Nanobody design against a DUF1801 domain-containing protein from Bacteroidota

Target sequence: MTSVDTYISQFPKSTQKILLTIRKIILDNSENAEEAMAYGIAAYKLNKKPLIYYAAYENHIGLYATPSGHKEFEKELSTYKQGKGSVQFPLNREIPYDLIKRIVVFRNKSLLK

Starting nanobody (VHH): QVQLQESGGGLVQAGGSLRLSCTTSGLNLDTAALSWFRQAPGEEREFVGAIMWEIDVADYADSVKGRFTISRDNAKNTFYLQMNSLKTEDTAVYYCAASLRPYSLFRTRADYWGQGTQVTVSS

Backbone model:
Amino acid sequence: MTSVDTYISQFPKSTQKILLTIRKIILDNSENAEEAMAYGIAAYKLNKKPLIYYAAYENHIGLYATPSGHKEFEKELSTYKQGKGSVQFPLNREIPYDLIKRIVVFRNKSLLK
Amino acid sequence: QVQLQESGGGLVQAGGSLRLSCTTSGLNLDTAALSWFRQAPGEEREFVGAIMWEIDVADYADSVKGRFTISRDNAKNTFYLQMNSLKTEDTAVYYCAASLRPYSLFRTRADYWGQGTQVTVSS
Repeated sequence: MTSVDTYISQFPKSTQKILLTIRKIILDNSENAEEAMAYGIAAYKLNKKPLIYYAAYENHIGLYATPSGHKEFEKELSTYKQGKGSVQFPLNREIPYDLIKRIVVFRNKSLLK
Repeated sequence: QVQLQESGGGLVQAGGSLRLSCTTSGLNLDTAALSWFRQAPGEEREFVGAIMWEIDVADYADSVKGRFTISRDNAKNTFYLQMNSLKTEDTAVYYCAASLRPYSLFRTRADYWGQGTQVTVSS
């Protein structure tokens, strides 16, 4: 059992479903991303470089795709609360899985060399 | 064991700048969330800002956004709070903090705390 499995298991079942879906999107759309825990949240790296991280909080999901990843999708993320390198997806709204997938694909391509 | 110590506090005129330092031991600055909080007399401790360095994530309170910046020097095991365009309402005891767990957006809790340093902004 990975440490990300243990991390996900602590949340309500509805939140677990969301996190497992995001996890699957990341793994399906990256080239052998390494999964681990960093900062107490789920972390994904390609060749030791950050790809994307995520976390669940009481009322939202945090996604951390580095500043360049967030800048690339700035317009589509504009309806969400954002910081430098971060975006919040409220749990009382539908999670934008297609947008998350496109962010992962972009981040994956940007790290391939 | 993890230890944090603030320095660099003092008296500064409004509009001025000040840099606070947080010297650390027992902490990996690449993998801990690094944060600053402050507490004015008679107020509850409030979040100032936090950074997760490895993924270049930063979050700042609205009241300081654009004026304050967190930075670090790994060789010195130190991270900083650069405070520009200071206002009298920035007067407080400032605390550096670090967290290895994702508490409530790092805005209310941390695993490790410094002792605090006084910043006084005069008009």

The site spans a target loop carrying Tyr39 and Gly40, strands carrying Ile41, Pro50, Tyr53 and Tyr64, and a second loop at Lys84 and Gly85. The starting binder meets it mainly through CDR2, with help from CDR1 and CDR3. All binding outcomes here rest on predicted structures, so both are computed rather than measured. Numbering is sequential along each chain, not by an antibody scheme. Every edit is to the binder, and each round is made from and compared with the parent sequence, the best design up to that point.

Round 1. p.Met52Ile replaces a CDR2 methionine that lies against target Tyr39 and Tyr64. The result is a large predicted loss, with no reliable placement on the target. Flexible methionine can mould itself to aromatic rings, which the shorter, β-branched isoleucine probably cannot reach in the same way.

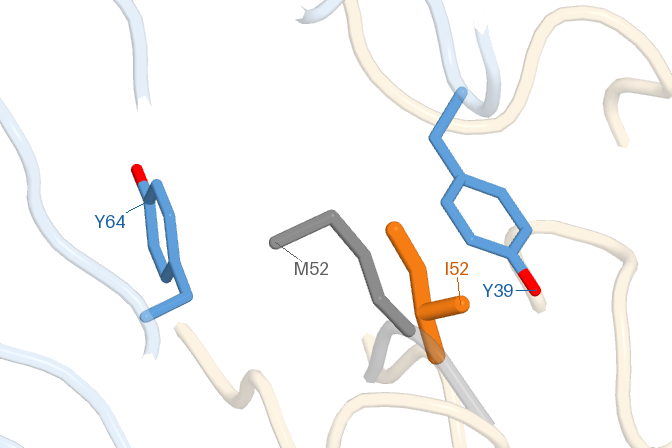
p.Met52Ile beside target Tyr39 and Tyr64, with the old side chain gray, the new one orange and target residues blue. These views use one predicted model apiece and draw its polar contacts as dashes; some don't hold up in repeat predictions, and the text doesn't count them.

Round 2. p.Glu54Phe + p.Val57Ser alters CDR2 twice. Glu54 forms a salt bridge with target Lys45 and hydrogen bonds to Tyr39 and Tyr53, while Val57 rests on target Tyr64 and Gly85. The variant underperforms badly in silico and finds no credible binding mode. Phenylalanine cannot pair with a lysine's charge as glutamate does, and serine offers little nonpolar surface; either could be responsible.

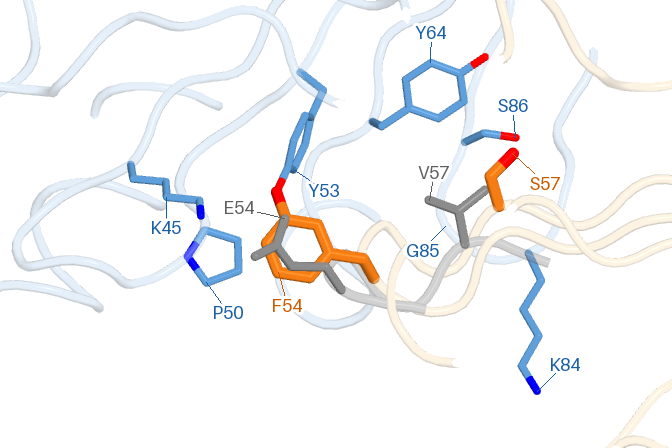
p.Glu54Phe + p.Val57Ser near target Lys45, Tyr53, Tyr64 and Gly85.

Round 3. p.Met52Phe + p.Val57Ser + p.Ala58Trp changes both CDR2 residues that cover target Tyr64, plus Ala58, which pairs backbone to backbone with target Lys84. Binding is predicted to weaken sharply, and the complex is too uncertain to read. Two new rings may crowd a close fit while serine thins the packing, but the effects cannot be separated.

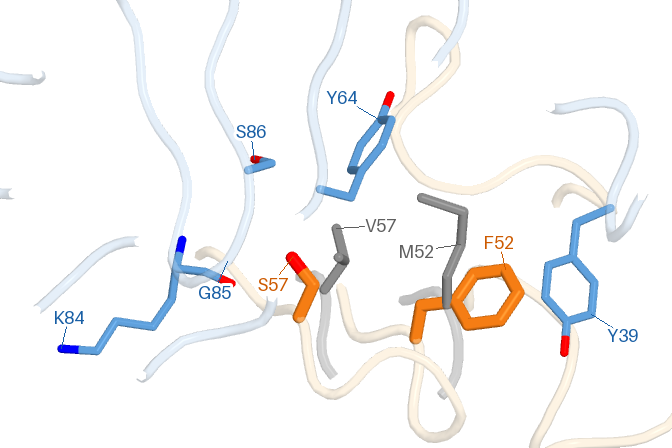
p.Met52Phe + p.Val57Ser near target Tyr39, Tyr64 and Gly85.

Round 4. In p.Ile55Asp + p.Arg101Ser, the outgoing CDR2 isoleucine sits against target Pro50, Tyr53 and Tyr64, and the CDR3 arginine only grazes target Tyr39 and Gly40. This pair comes out far behind in the prediction, without a dependable pose. Placing a charge on a nonpolar patch is the likelier cost, though the serine is not tested alone.

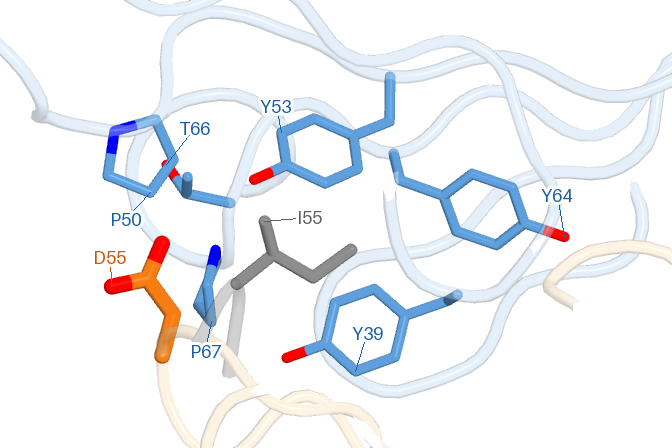
p.Ile55Asp near target Pro50, Tyr53 and Tyr64.

Round 5. p.Ile55Tyr + p.Asp56Leu + p.Leu100Phe revisits Ile55 on that patch. It also replaces Asp56, which touches target Pro67 and pairs with the charge of Lys84, and CDR3 Leu100, whose backbone bonds to target Gly40. The design is predicted to bind much more weakly, and no convincing complex emerges. The missing acid and the bulk of either ring are all plausible causes.

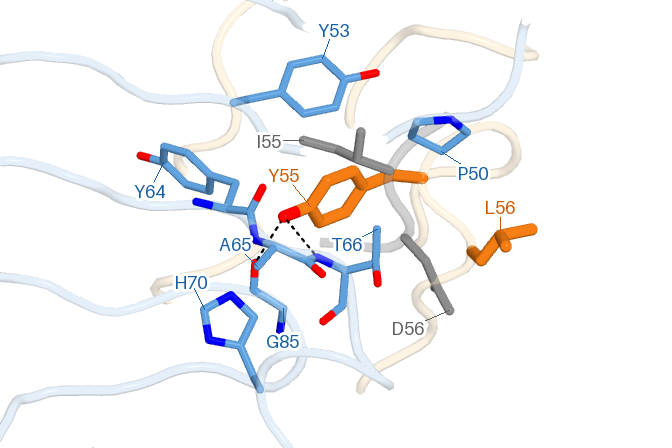
p.Ile55Tyr + p.Asp56Leu near target Pro50, Tyr53 and Tyr64.

Round 6. p.Ile55Thr alone changes the residue lying on target Pro50, Tyr53 and Tyr64. A large predicted loss follows, with the binder's position unresolved. Threonine keeps the β-branch but is smaller and polar. Together with the aspartate and tyrosine variants, this suggests that the patch prefers a medium-sized aliphatic side chain.

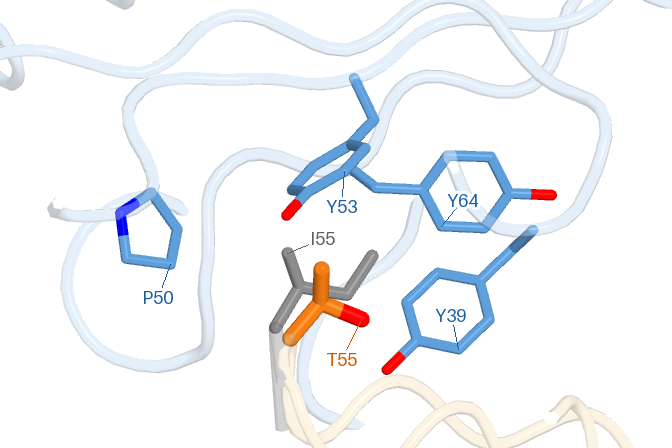
p.Ile55Thr with target Tyr39, Pro50, Tyr53 and Tyr64.

Round 7. p.Thr31Ile + p.Leu100Met + p.Pro102Ala surrounds the target's Tyr39 loop. CDR1 Thr31 skims target Tyr39, Leu100 bonds to the Gly40 backbone, and Pro102 lies on target Gly40 and Ile41. The prediction is essentially unchanged, and the edits are not kept. Ile31 now meets target Ala38, and the backbones of binder Ile31 and Leu29 bond to Tyr39. Met100 loses the Gly40 bond, and Ala102 no longer reaches Ile41. The gains in CDR1 may simply offset the losses in CDR3.

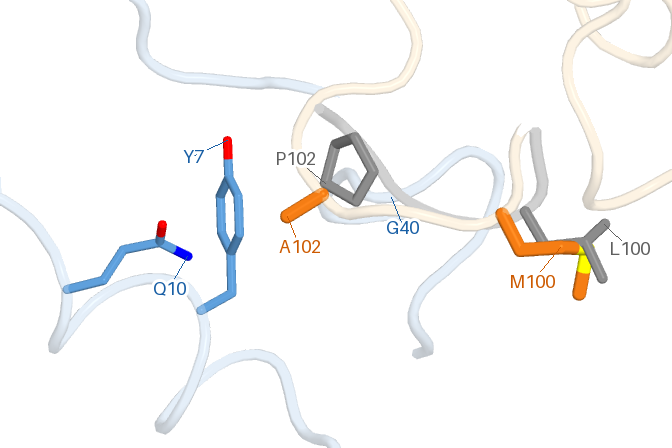
p.Leu100Met + p.Pro102Ala with target Tyr7, Gln10 and Gly40.

Round 8. p.Ala58Lys + p.Leu100Phe swaps two residues that make backbone hydrogen bonds, to target Lys84 and Gly40 respectively. It underperforms heavily in silico and yields no trustworthy pose. The new lysine could be repelled by target Lys84, or the phenylalanine, also present in round 5, could crowd the loop.

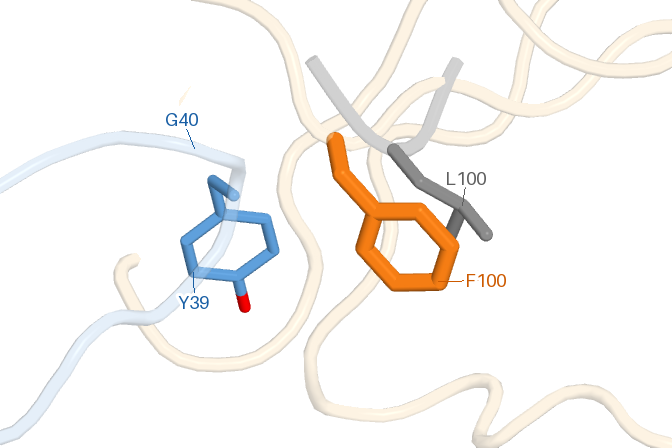
p.Leu100Phe beside target Tyr39 and Gly40.

Round 9. p.Pro102Ile removes the CDR3 proline resting on target Gly40 and Ile41. The edit is predicted to weaken binding greatly, leaving no well-defined complex. Since a variant with alanine here holds level, the trouble is more likely isoleucine's branched bulk than the absence of proline.

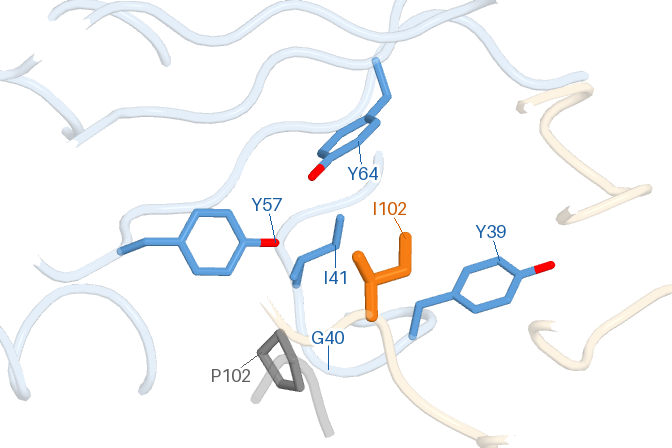
p.Pro102Ile near target Tyr39, Gly40 and Ile41.

Round 10. p.Ala58Thr + p.Leu105Asn changes the alanine paired with the backbone of target Lys84 and a CDR3 leucine with no consistent target contact. This brings a large predicted gain, and both edits enter the parent sequence. Thr58 keeps the backbone pairing, adds a side-chain hydrogen bond to the Lys84 backbone, and bonds through its own backbone to target Ser86. Asn105 hydrogen bonds to target Gly40 and Tyr57. The binder also shifts, bringing its Asp59 onto target Tyr64 while its Asp30 and Glu54 give up their bonds to Tyr39. Small polar side chains plausibly suit these exposed backbone groups, but neither edit can take sole credit.

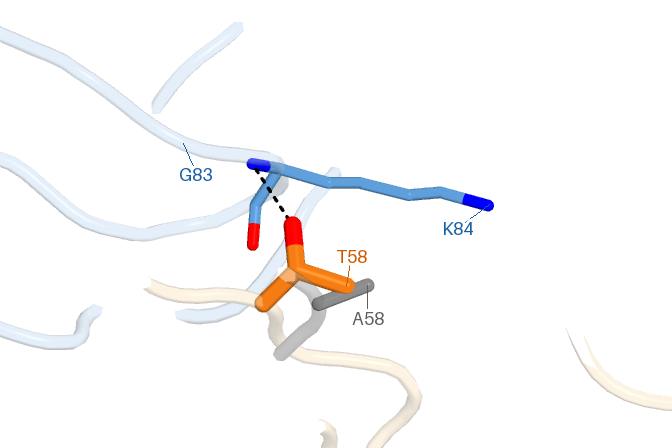
p.Ala58Thr beside target Gly83 and Lys84.

Round 11. p.Thr31Leu + p.Pro102Val + p.Tyr103Phe acts on the new arrangement. Thr31 brushes target Tyr39, Pro102 touches target Met37 and bonds to the Gly40 backbone, and Tyr103 lies on target Ser3 and Met37. The variant falls far behind in the prediction. Leu31 remains peripheral, Val102 bonds to Tyr39 instead, and Phe103 only skims target Tyr57. The binder moves, losing Asp56's salt bridge and Thr58's side-chain bond to target Lys84. As in round 9, a β-branch at 102 may disturb CDR3, although the other edits could contribute.

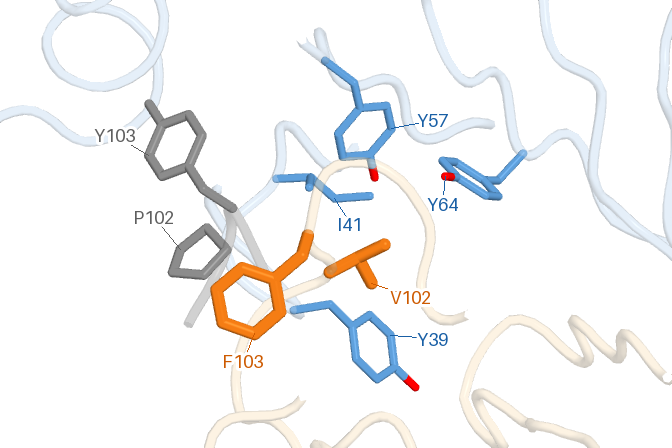
p.Pro102Val + p.Tyr103Phe with target Tyr39, Ile41, Tyr57 and Tyr64.

Round 12. p.Glu54Asp shortens an acid that now has only a glancing contact with target Tyr39. The design is predicted to bind far more weakly. Asp54 gains a hydrogen bond to Tyr39, but binder Asp59, Asp62 and Asn105 lose contacts with target Gln88, Lys81 and Tyr57, respectively. The local bond may come at the expense of the wider fit, though the contacts do not fully explain so large a drop.

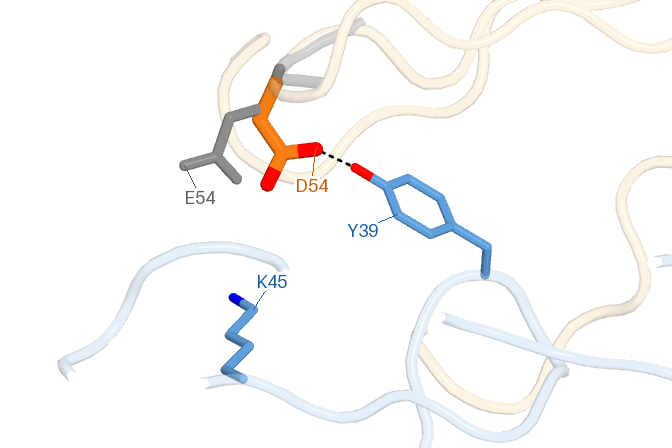
p.Glu54Asp with target Tyr39 and Lys45.

Round 13. p.Phe106Leu replaces a CDR3 residue whose ring lies on target Ile41 and Tyr64 and whose backbone bonds to target Tyr39. The predicted loss is large. Leu106 makes no lasting contact, and the binder shifts. Its Asp30 and Glu54 regain their early bonds to Tyr39, while Met52 leaves Tyr64 and Thr58 loses its side-chain bond to target Lys84. The broad ring appears to anchor the arrangement reached in round 10.

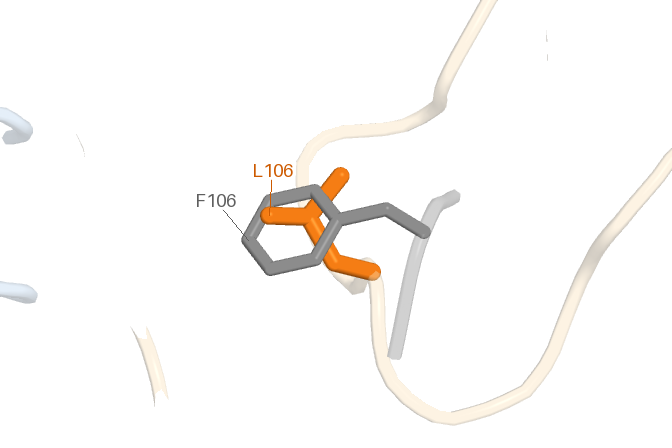
p.Phe106Leu, with no target residue near enough to be drawn.

Round 14. p.Val57Gly + p.Arg107Met strips the valine from target Tyr64 and Gly85 and replaces a CDR3 arginine lying on target Tyr57. The pair underperforms by a wide margin in silico. Met107 preserves the tyrosine contact, but Gly57 hardly reaches the target, and framework Tyr60 and Lys65 lose target Gly83 and Lys81. The missing valine is the likelier cause, consistent with both Val57Ser variants, although it is never changed alone.

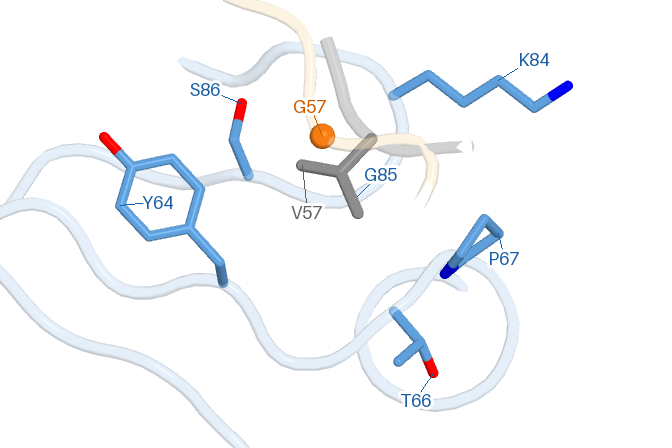
p.Val57Gly near target Tyr64, Lys84 and Gly85.

Round 15. p.Asp59Tyr replaces the CDR2 aspartate that hydrogen bonds to target Tyr64 and Gln88. Binding is predicted to weaken severely, and the binder cannot be placed with confidence. A large ring probably does not fit where the short carboxylate accepts those bonds.

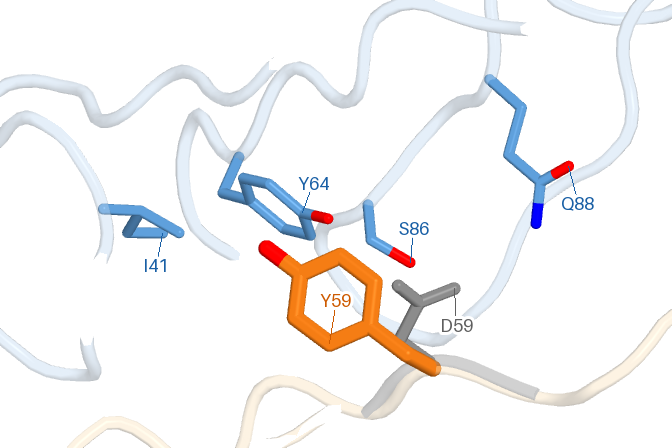
p.Asp59Tyr with target Ile41, Tyr64, Ser86 and Gln88.

Round 16. p.Ser99Val changes a CDR3 serine that has no regular contact with the target. It comes out ahead in the prediction and joins the parent sequence. Val99 lightly touches target Tyr39, and binder Ser104 gains a backbone bond to target Gly40, while Asp59 loses its bond to target Gln88. With so little direct contact, valine may help mainly by steadying CDR3.

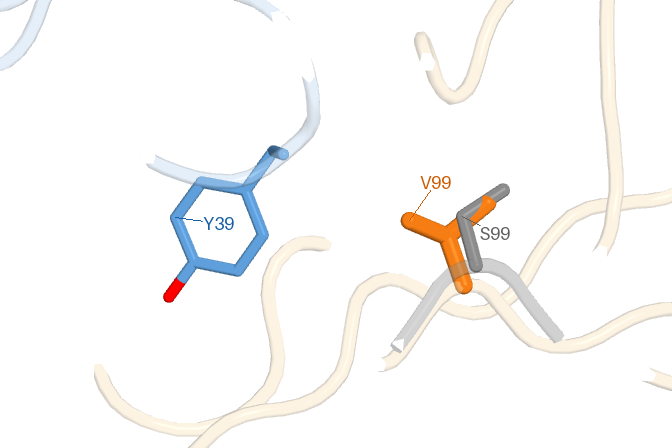
p.Ser99Val beside target Tyr39.

Round 17. p.Pro102Lys + p.Ser104Thr + p.Asn105Leu changes three CDR3 residues that all bond to the backbone of target Gly40. Pro102 also touches target Met37, and Asn105 bonds to target Tyr57. The combination is predicted to bind more tightly and becomes the parent sequence. Lys102 and Thr104 keep their backbone bonds, Leu105 rests on Gly40 without hydrogen bonding, and binder Phe106 gains packing against target Tyr39. Better seating of that ring may explain the gain, but no edit is isolated. Leucine's return shows that Asn105's bonds are dispensable in this setting.

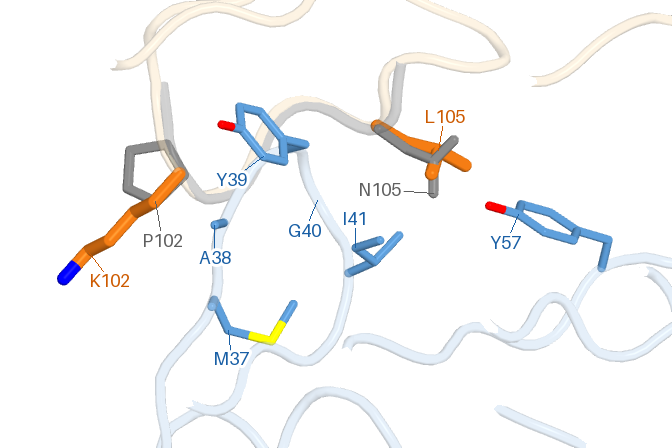
p.Pro102Lys + p.Asn105Leu with target Met37, Tyr39, Gly40 and Tyr57.

Round 18. p.Tyr103Phe + p.Leu105Tyr removes a hydroxyl from the ring on target Ser3 and Met37 and enlarges the residue on target Gly40. The outcome is a large predicted loss. Phe103 retains its contacts and Tyr105 spreads onto target Ile41 and Tyr57, but binder Phe106 comes off target Tyr64. The added ring may displace a more valuable one. Phe103 also appears in round 11's loss, however, so the hydroxyl could matter too.

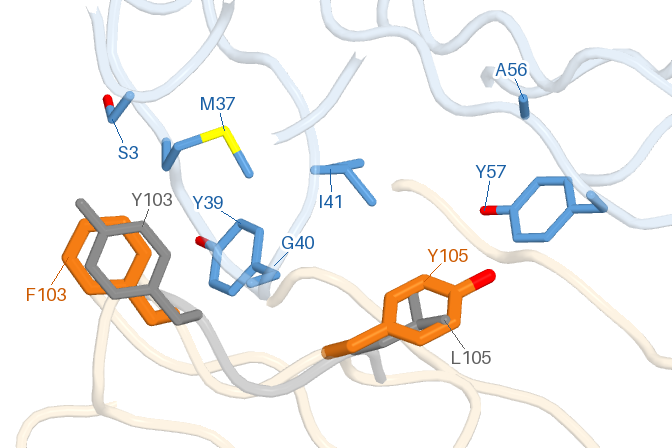
p.Tyr103Phe + p.Leu105Tyr with target Ser3, Met37, Gly40, Ile41 and Tyr57.

The best design overall comes from round 17. Relative to the start it carries p.Ala58Thr + p.Ser99Val + p.Pro102Lys + p.Ser104Thr, with position 105 back at leucine. It is predicted to bind far more tightly than the starting nanobody, through a confidently modelled interface.

Final sequence: QVQLQESGGGLVQAGGSLRLSCTTSGLNLDTAALSWFRQAPGEEREFVGAIMWEIDVTDYADSVKGRFTISRDNAKNTFYLQMNSLKTEDTAVYYCAAVLRKYTLFRTRADYWGQGTQVTVSS

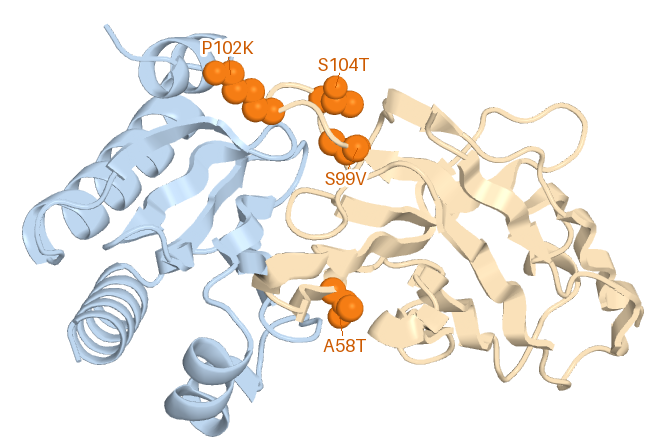
The final complex, with the target pale blue, the binder pale orange and side chains that differ from the start as orange spheres.

The predictions favor a binder that covers target Tyr39 and Tyr64 with well-fitted nonpolar side chains: flexible Met52, compact Val57 and aromatic Phe106, with Val99 at the edge. Aliphatic Ile55 suits target Pro50 and Tyr53, and neighboring position 54 does better as glutamate than aspartate. Around these, the favored binder has small polar residues, with Asp59 bonding to Tyr64 and Thr58 to the backbone of target Lys84. Binder Asp56 and Asp62 pair with target Lys84 and Lys81. CDR3 holds target Tyr39 and Gly40 through the backbones of residues 102, 104 and 106, while its Tyr103 covers target Met37.

The predictions argue against polar replacements at binder position 55, shrinking 106, isoleucine at 52 or 102, and a ring at 59. Less certainly, because these edits come only in combinations, they disfavor shrinking 57 and adding bulk at 58, 100 or 105. An extra local contact appears to be a poor trade when it loosens the rest of the interface.